User: How can a nanobody grip a bacterial retroviral-like aspartic protease at a site that mixes acidic side chains, hydrophobic patches and exposed loop backbone?

Target: MLVDGKEIQMGEIFERVRLVGSKGEVEVRALFDSGATYSFVRADVAEQVASVESLPEPMRFATANPNTPVEATKRIVCNFYIDGVRYSDEFLVLDETTEDLIIGAKTMQAWGIKLDLEREKVELTRRDYKLRLL

Starting nanobody: QVQLVESGGGLVQAGGSLRLSCAASGSIFSGYQVGWYRQAPGKQRDFLAVISGRGGTNYADSVKGRFTISRDNAKNTAYLQMNSLKVEDTAVYYCAANNIFRGTDLYWGQGTQVTVSS

Here is the predicted structure of the unmutated complex.
């Protein structure tokens, strides 16, 4: 059973991910969410694994309070591993969910990670060591 | 997308209490902020309270000290405990939610009527 890569379909799948950065590593349960554009990490997880960098400008996100957006002001860059396959991306630091790590559409698209909603699994179609020789 | 269903409304005498529930389904609840709003006839829908997925809260000044928002992520439910109710609290109460990671607009429940009699 394959994820239909042509459909614009919002999906949410949990998968174990080993997050690895300059300061250490941790295994977390990641939420893969094709409805989220960016990828996010909870602040305590971020500080455990990588150097936390300030964004040059805050990124604002609308909330259920009409007068107060939430701002992401920090990010990390690190590797993440699914079934031993290495990937990497930036993760915006937000403290707005109990989820450790959210993998969004930009990250999934960059690495050809697809969601198999029927099997509740991620499908890996690319690896970081697929070299593009130009 | 999330679906929201309110319950717990009804008739109550001034000074009394009610607890409203907002049951969520169709999406991972922990990614959502949940808010409560109300609308009296002929008036705009007013913000009352919001709770984040981590449990951080914020209240409109008009209800601070009388209303308490809470959530139970295991039950996919948010609550509004309303104490010391006044006739002015009579309205249709709506729960609303958005997923800040998805950048959604608010999803709305159908509303539940609260009527406070003197």
């Amino acid at each position: 059973m394959l994820v239909d890569g042509k459909e614009i379909q919002m999906g949410e799948i949990f998968e174990r991910v080993r997050l690895v950065g300059s300061k250490g590593e941790v295994e977390v349960r990641a939420l893969f969410d094709s409805g989220a554009t960016y990828s996010f990490v909870r602040a305590d997880v971020a500080e455990q694994v990588a150097s936390v960098e300030s964004l040059p400008e805050p990124m604002r996100f609308a909330t259920a309070n009409p007068n107060t957006p939430v701002e992401a002001t920090k990010r990390i860059v690190c590797n993440f591993y699914i079934d031993g396959v290495r990937y990497s991306d930036e993760f915006l630091v937000l403290d707005e969910t109990t989820e450790d790590l959210i993998i969004g559409a930009k990250t999934m698209q960059a690495w050809g990670i697809k969601l198999d909603l029927e099997r509740e699994k991620v499908e890996l179609t690319r690896r970081d060591y697929k070299l593009r020789l130009l | 997308q999330v679906q929201l269903v309110e319950s717990g409304g009804g008739l109550v005498q001034a000074g009394g209490s009610l607890r409203l529930s907002c049951a969520a389904s169709g999406s991972i609840f922990s990614g959502y902020q949940v808010g409560w709003y109300r609308q009296a006839p002929g008036k705009q829908r007013d913000f009352l309270a919001v709770i984040s997925g981590r449990g951080g809260t914020n209240y409109a000044d008009s209800v601070k000290g009388r209303f308490t928002i809470s959530r139970d992520n295991a039950k996919n439910t948010a609550y509004l405990q309303m104490n010391s109710l006044k006739v002015e609290d009579t309205a249709v109460y709506y729960c609303a939610a958005n997923n800040i990671f998805r950048g959604t607009d608010l999803y709305w429940g159908q509303g539940t009527q609260v009527t406070v009699s003197s």

Model: It has to pair with charges, cover greasy surface and replace the hydrogen bonds of displaced water. Structures and outcomes here are all computed, not measured in an assay. Numbering runs sequentially along each chain, not by an antibody scheme. Substitutions are always in the nanobody, and the reference is the best design so far.

User: Does a mutant with tyrosine in place of Arg54 and glutamate in place of Arg102 outperform the starting reference?

Model: No, it is predicted to underperform badly, with no reliable pose. In the reference, Arg54 in CDR2 forms a salt bridge with target Asp95, and Arg102 in CDR3 with target Glu12 and Asp33. Glutamate would probably be repelled there.

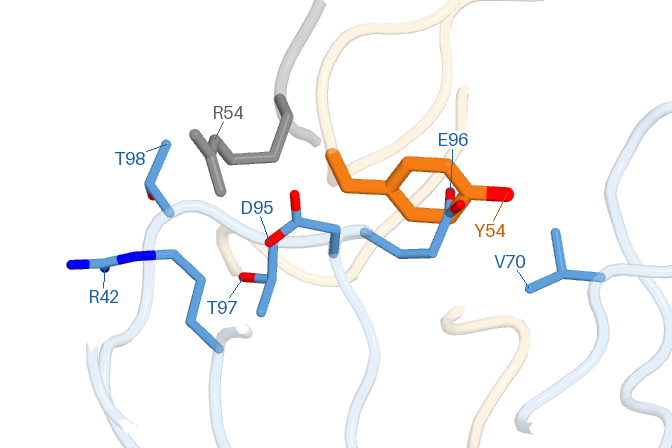
Tyrosine at 54 laid onto the reference pose near target Asp95, with the old side chain gray, the new orange and target residues blue. Throughout, dashed lines are the polar contacts of just the one model drawn; the text counts only contacts that most of the models share.

User: Are threonine in place of Ile28 and aspartate in place of Gln33 tolerated?

Model: No, predicted affinity drops sharply, and the pose is uncertain. In CDR1, Ile28 covers target Glu12, Phe14 and Leu31, while Gln33 hydrogen-bonds to target Glu96. Threonine offers less hydrophobic surface, and aspartate may repel Glu96.

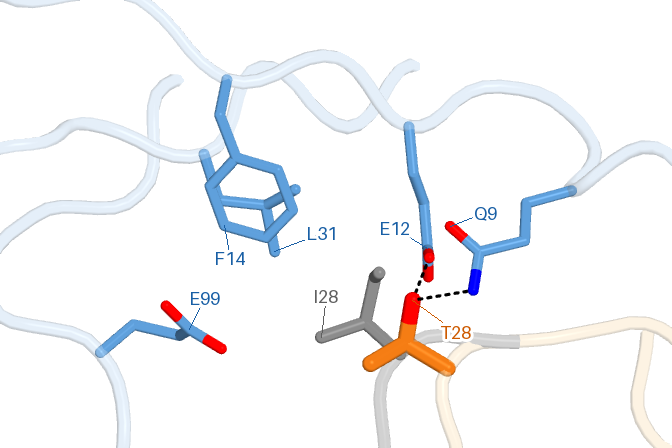
Threonine at 28 with target Glu12, Phe14 and Leu31.

User: With serine in place of Val50 and tyrosine in place of Ser52, would binding suffer?

Model: Yes, in the prediction. The tyrosine reaches target Val70 and Glu96, but the serine loses valine's contact with target Asn65. Hydrogen bonds from binder Gln33 and Gly53 to Glu96 also disappear, perhaps displaced by the ring.

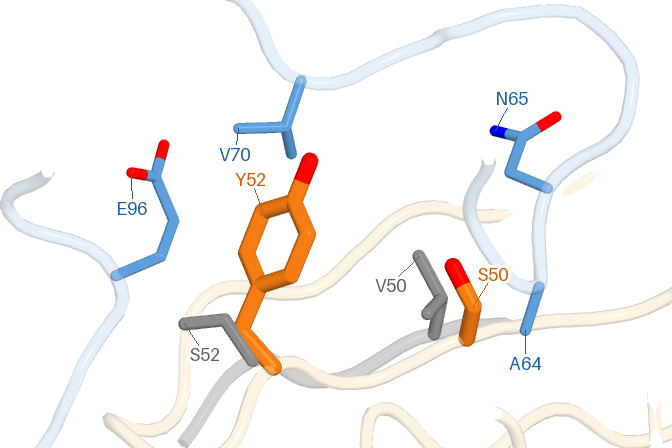
Serine at 50 and tyrosine at 52 with target Ala64, Asn65, Val70 and Glu96.

User: Does asparagine in place of both Ser27 and Ser30 retain, exceed or fall short of reference binding?

Model: It is predicted to fall far short. Ser27 hydrogen-bonds to target Glu12, and Ser30 to target Thr97 and Glu99. Neither asparagine keeps those bonds, and neighbouring Ile28 loses packing, suggesting that the larger side chains unseat CDR1.

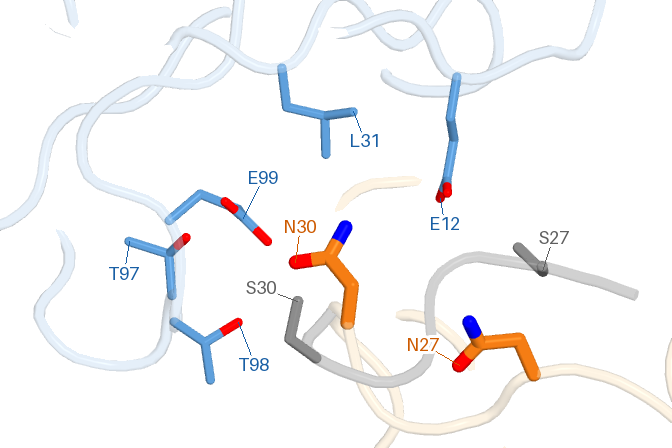
Asparagines at 27 and 30 with target Glu12, Thr97 and Glu99.

User: Would histidine in place of Ser27 and tryptophan in place of Val34 raise or lower binding?

Model: Lower it greatly, in a prediction that finds no dependable pose. Histidine replaces a hydrogen-bond partner of target Glu12. Val34 only grazes target Ala64 and usually points into a nanobody's core, where tryptophan may not fit.

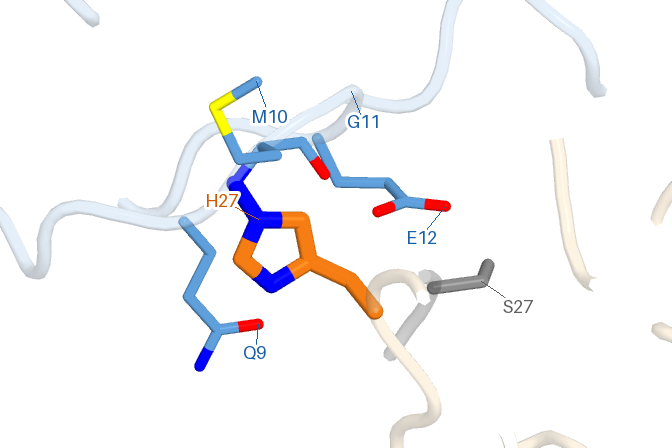
Histidine at 27 with target Met10, Gly11 and Glu12.

User: Suppose leucine in place of Ile28 and methionine in place of Arg54. Is this a poorer binder?

Model: Yes, a much poorer one is predicted, with its placement unresolved. Leucine changes the shape presented to target Phe14 and Leu31, and methionine cannot form a salt bridge with target Asp95. Their effects cannot be separated.

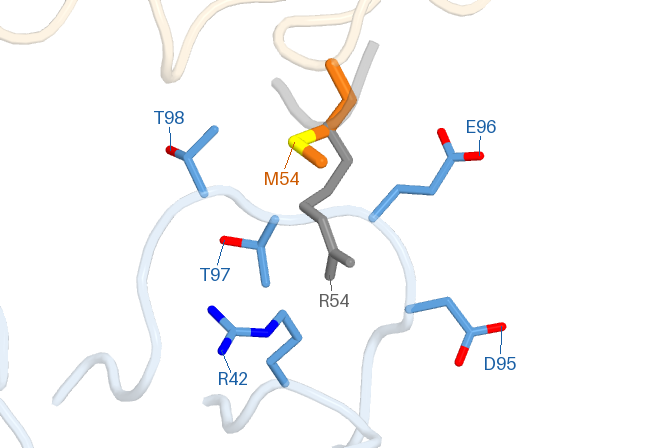
Methionine at 54 with target Arg42, Asp95 and Glu96.

User: Does phenylalanine in place of Gln33, with glutamate in place of Gly103, outperform the reference?

Model: Yes, it is predicted to, and this mutant becomes the reference. Phenylalanine gives up hydrogen bonds to target Glu96 and the Ala64 backbone, but lies against target Thr63, Val70 and Glu96. Glu103 reaches target Phe61, where glycine made no lasting contact. Added packing plausibly outweighs the lost bonds.

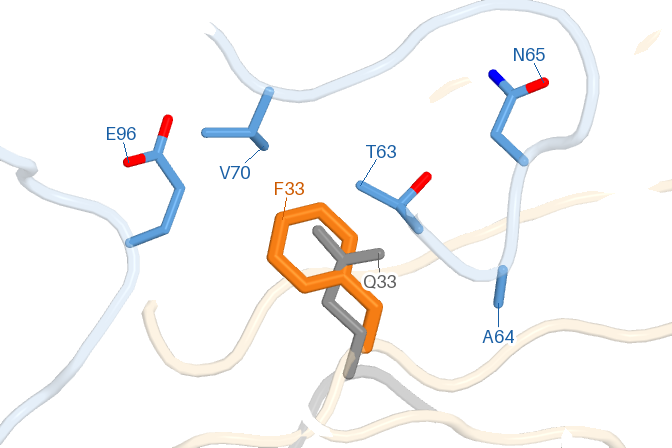
Phenylalanine at 33 with target Thr63, Val70 and Glu96.

User: Are aspartate in place of Asn58 and phenylalanine in place of Ile100 tolerated?

Model: Yes, predicted affinity is about unchanged, so the reference stays. Aspartate keeps the hydrogen bond to target Asn65. Phenylalanine trades target Thr63 for Phe61, Leu94 and Glu96, but binder Phe101 loses Leu94 and Arg54 loses its salt bridge, perhaps cancelling the gain.

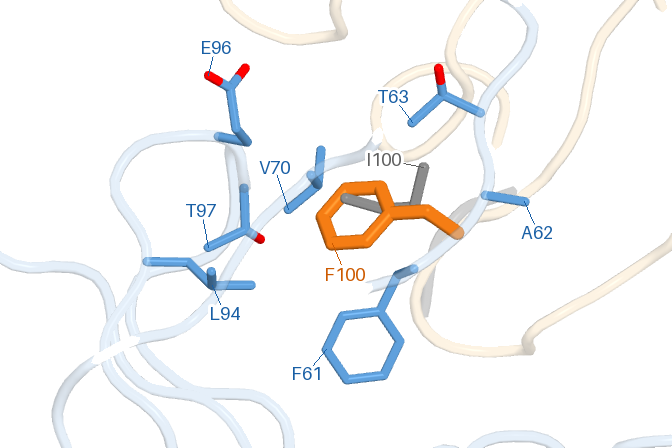
Phenylalanine at 100 with target Phe61, Val70 and Leu94.

User: With proline in place of Phe101 and phenylalanine in place of Leu106, would binding suffer?

Model: Yes, severely in the model, which settles on no pose. Phe101 fills a largely hydrophobic pocket of target Phe40, Leu94, Thr97 and Ile102. Proline would likely underfill it and constrain CDR3. Leu106 rests on target Ala64, where a ring might crowd.

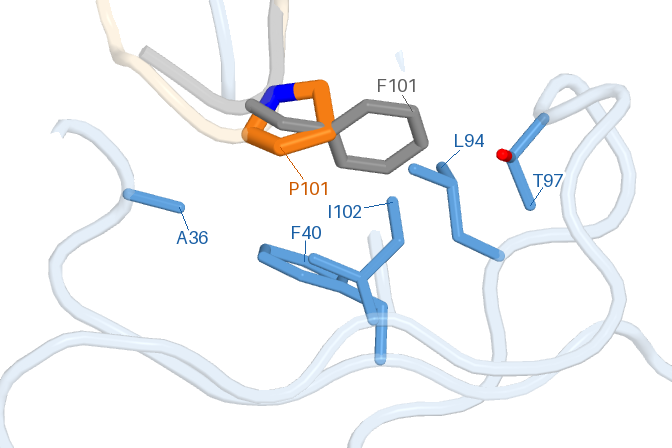
Proline at 101 with target Phe40, Leu94 and Ile102.

User: How does aspartate in place of both Ser30 and Gly53 compare with the reference?

Model: Its predicted binding falls far short. Asp53 gains hydrogen bonds to target Thr98, but Asp30 loses serine's bond to target Glu99. The nanobody shifts, pulling its Phe33 off target Thr63 and Glu96. This acidic loop probably repels the added carboxylates.

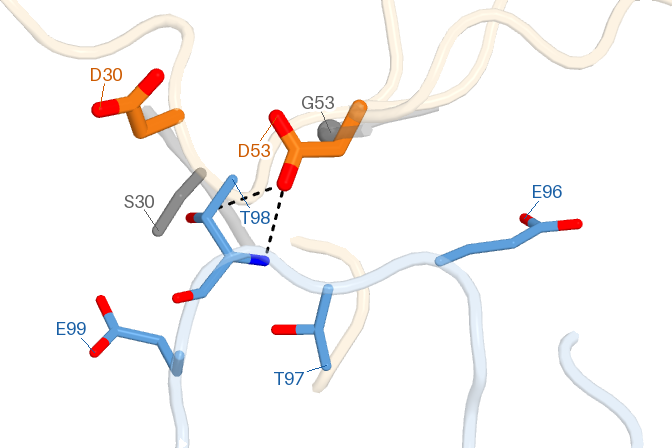
Aspartates at 30 and 53 with target Glu96, Thr98 and Glu99.

User: Would asparagine in place of Arg54 and serine in place of Asn98 raise or lower binding?

Model: Lower it steeply, by prediction. Asn54 bonds to the backbone of target Asp95 but forms no salt bridge. Binder Asn98 bonds to the backbone of both target Ala62 and Ala64, whereas serine reaches only Ala64. Neighbouring CDR3 residues lose packing too.

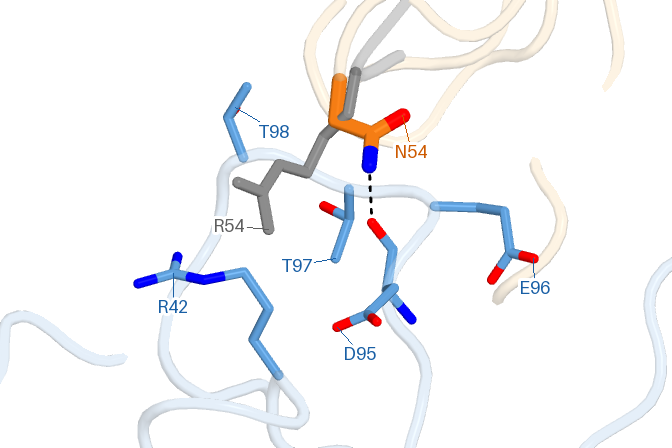
Asparagine at 54 with target Asp95, Glu96 and Thr97.

User: Suppose valine in place of Phe33 and asparagine in place of Ser52. Is this a poorer binder?

Model: Yes, it is predicted to be poorer. Valine keeps target Thr63 but loses Val70 and Glu96, while asparagine touches Glu96 as serine does. The missing ring is the likelier cause.

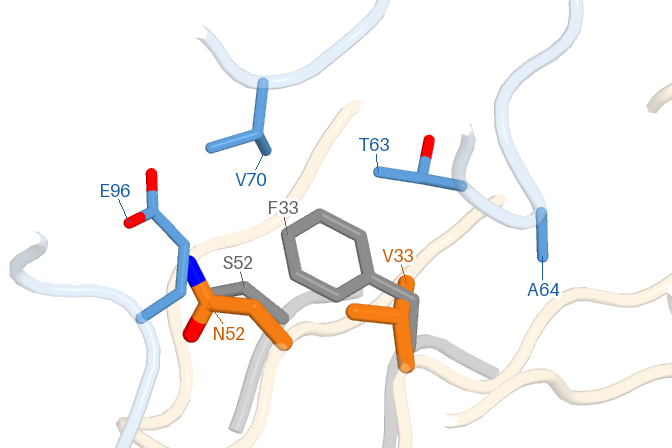
Valine at 33 and asparagine at 52 with target Thr63, Val70 and Glu96.

User: Does asparagine in place of Gly31, with glutamate in place of Asn58, outperform the reference?

Model: Yes, predicted binding improves, making this the new reference. Glu58 keeps the hydrogen bond to target Asn65 and, probably through its extra length, also bonds to and rests against target Thr68. Asn31 merely brushes target Leu31, Thr98 and Glu99, though it may contribute.

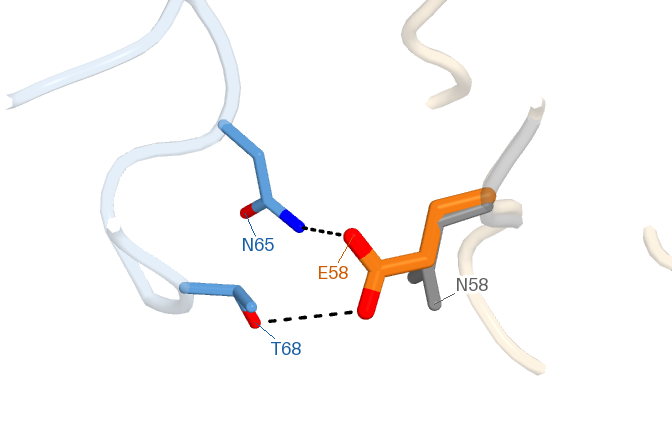
Glutamate at 58 with target Asn65 and Thr68.

User: Are aspartate in place of Asn98 and phenylalanine in place of Ile100 tolerated?

Model: No, much predicted affinity is lost. Aspartate lacks asparagine's donor group and loses the bond to the target Ala62 backbone. Phe100 again takes over target Leu94 from binder Phe101, but it was tolerated in an earlier pairing, so suspicion falls on the aspartate.

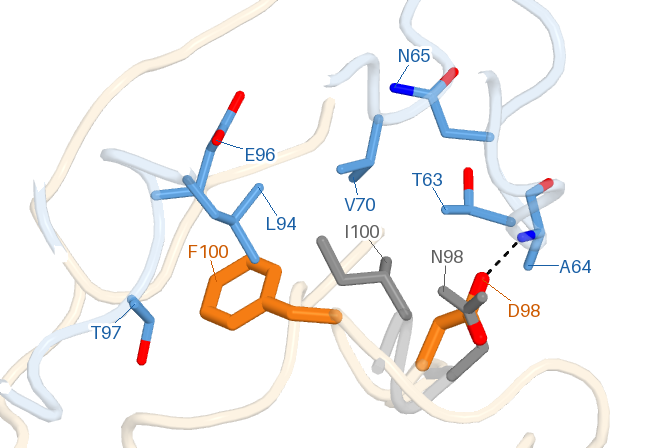
Aspartate at 98 and phenylalanine at 100 with target Thr63, Ala64 and Leu94.

User: With threonine in place of Ile28 and leucine in place of Asn98, would binding suffer?

Model: Yes, a large loss is predicted. Threonine hydrogen-bonds to target Glu12 but abandons the packing against Phe14 and Leu31. Leucine touches target Ala62 and Thr63, yet its side chain cannot hydrogen-bond to their backbone. Each position seems to get the chemistry the other needs.

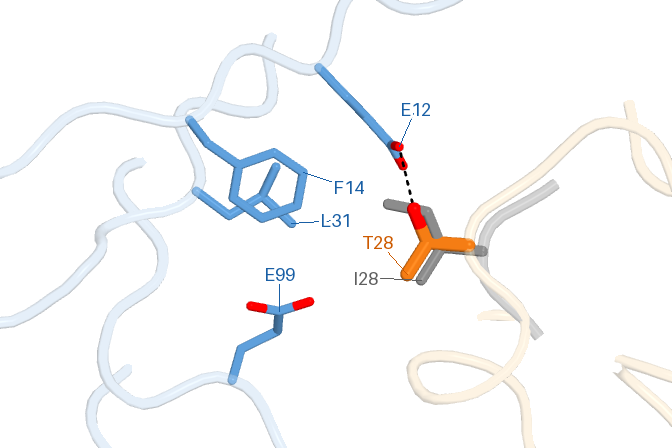
Threonine at 28 with target Glu12, Phe14 and Leu31.

User: Does glutamine in place of Glu58, with threonine in place of Ala96, retain, exceed or fall short of reference binding?

Model: It is predicted to exceed it and becomes the reference. Glutamine keeps the bond to target Asn65 and the packing on Thr68, though not the Thr68 bond. Binder Thr96, like alanine, hardly meets target Ala64. Framework Tyr37 and Phe47 gain packing on Ala64, while binder Asn98 loses its bond there. These contacts don't clearly explain the improvement.

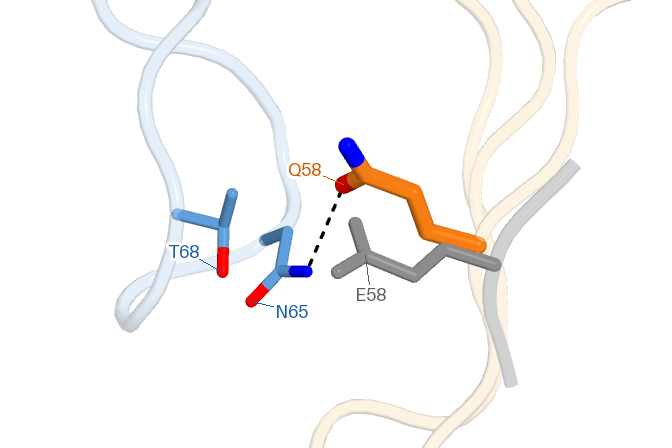
Glutamine at 58 with target Asn65 and Thr68.

User: Would leucine in place of Arg54 and tyrosine in place of Phe101 raise or lower binding?

Model: Neither, as predicted binding is about level, so the reference stays. Leucine loses the salt bridge but still lies along target Asp95 to Thr98, and avoids arginine's like-charge approach to target Arg42. Tyrosine keeps the pocket contacts and adds a bond to the target Thr97 backbone. Arg54 is therefore replaceable, at least in this pairing.

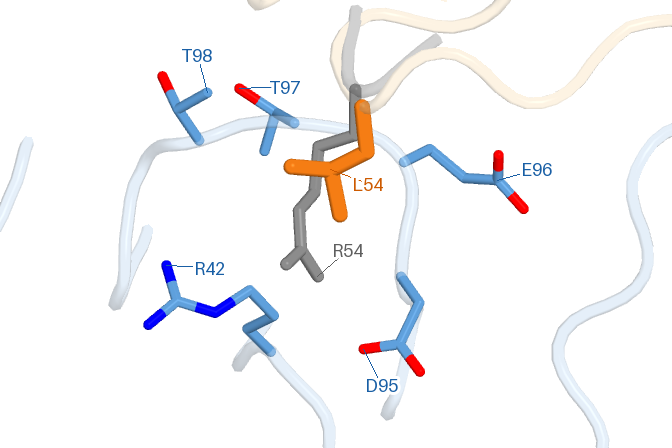
Leucine at 54 with target Arg42, Asp95 and Thr98.

User: Which design is best overall, and what does this target want?

Model: The best carries Asn31, Phe33, Gln58, Thr96 and Glu103. It is predicted to bind far better than the start, with a confidently modelled interface.

Best design: QVQLVESGGGLVQAGGSLRLSCAASGSIFSNYFVGWYRQAPGKQRDFLAVISGRGGTQYADSVKGRFTISRDNAKNTAYLQMNSLKVEDTAVYYCTANNIFRETDLYWGQGTQVTVSS

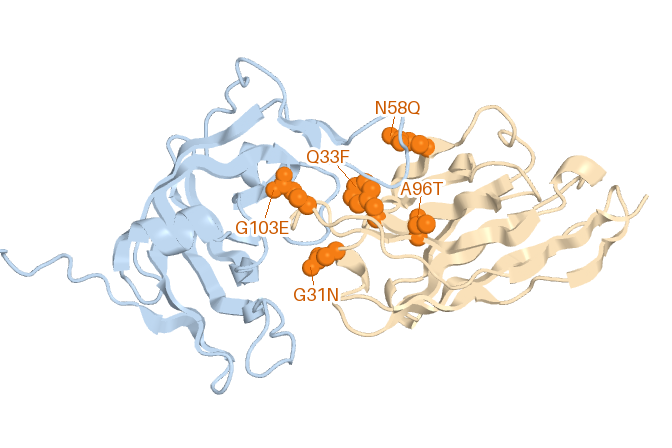
The whole final complex, target pale blue and binder pale orange, with side chains that differ from the start as orange spheres.

Substitutions came in pairs, so individual roles are inferred. The predictions favor aromatic rings at binder position 33, over target Thr63 and Val70, and at 101, in the pocket by target Phe40 and Leu94. They favor keeping Ile28 against target Phe14, Arg102 between target Glu12 and Asp33, and Asn98 bonded to the target Ala62 backbone. Position 58 suits a long polar side chain spanning target Asn65 and Thr68. Position 54 suits arginine, or leucine when paired with Tyr101.

They disfavor enlarging binder Ser27, Ser30 or Ser52, shrinking either ring, and placing carboxylates at 30, 33, 53, 98 or 102, where they would face target acids or loop backbone.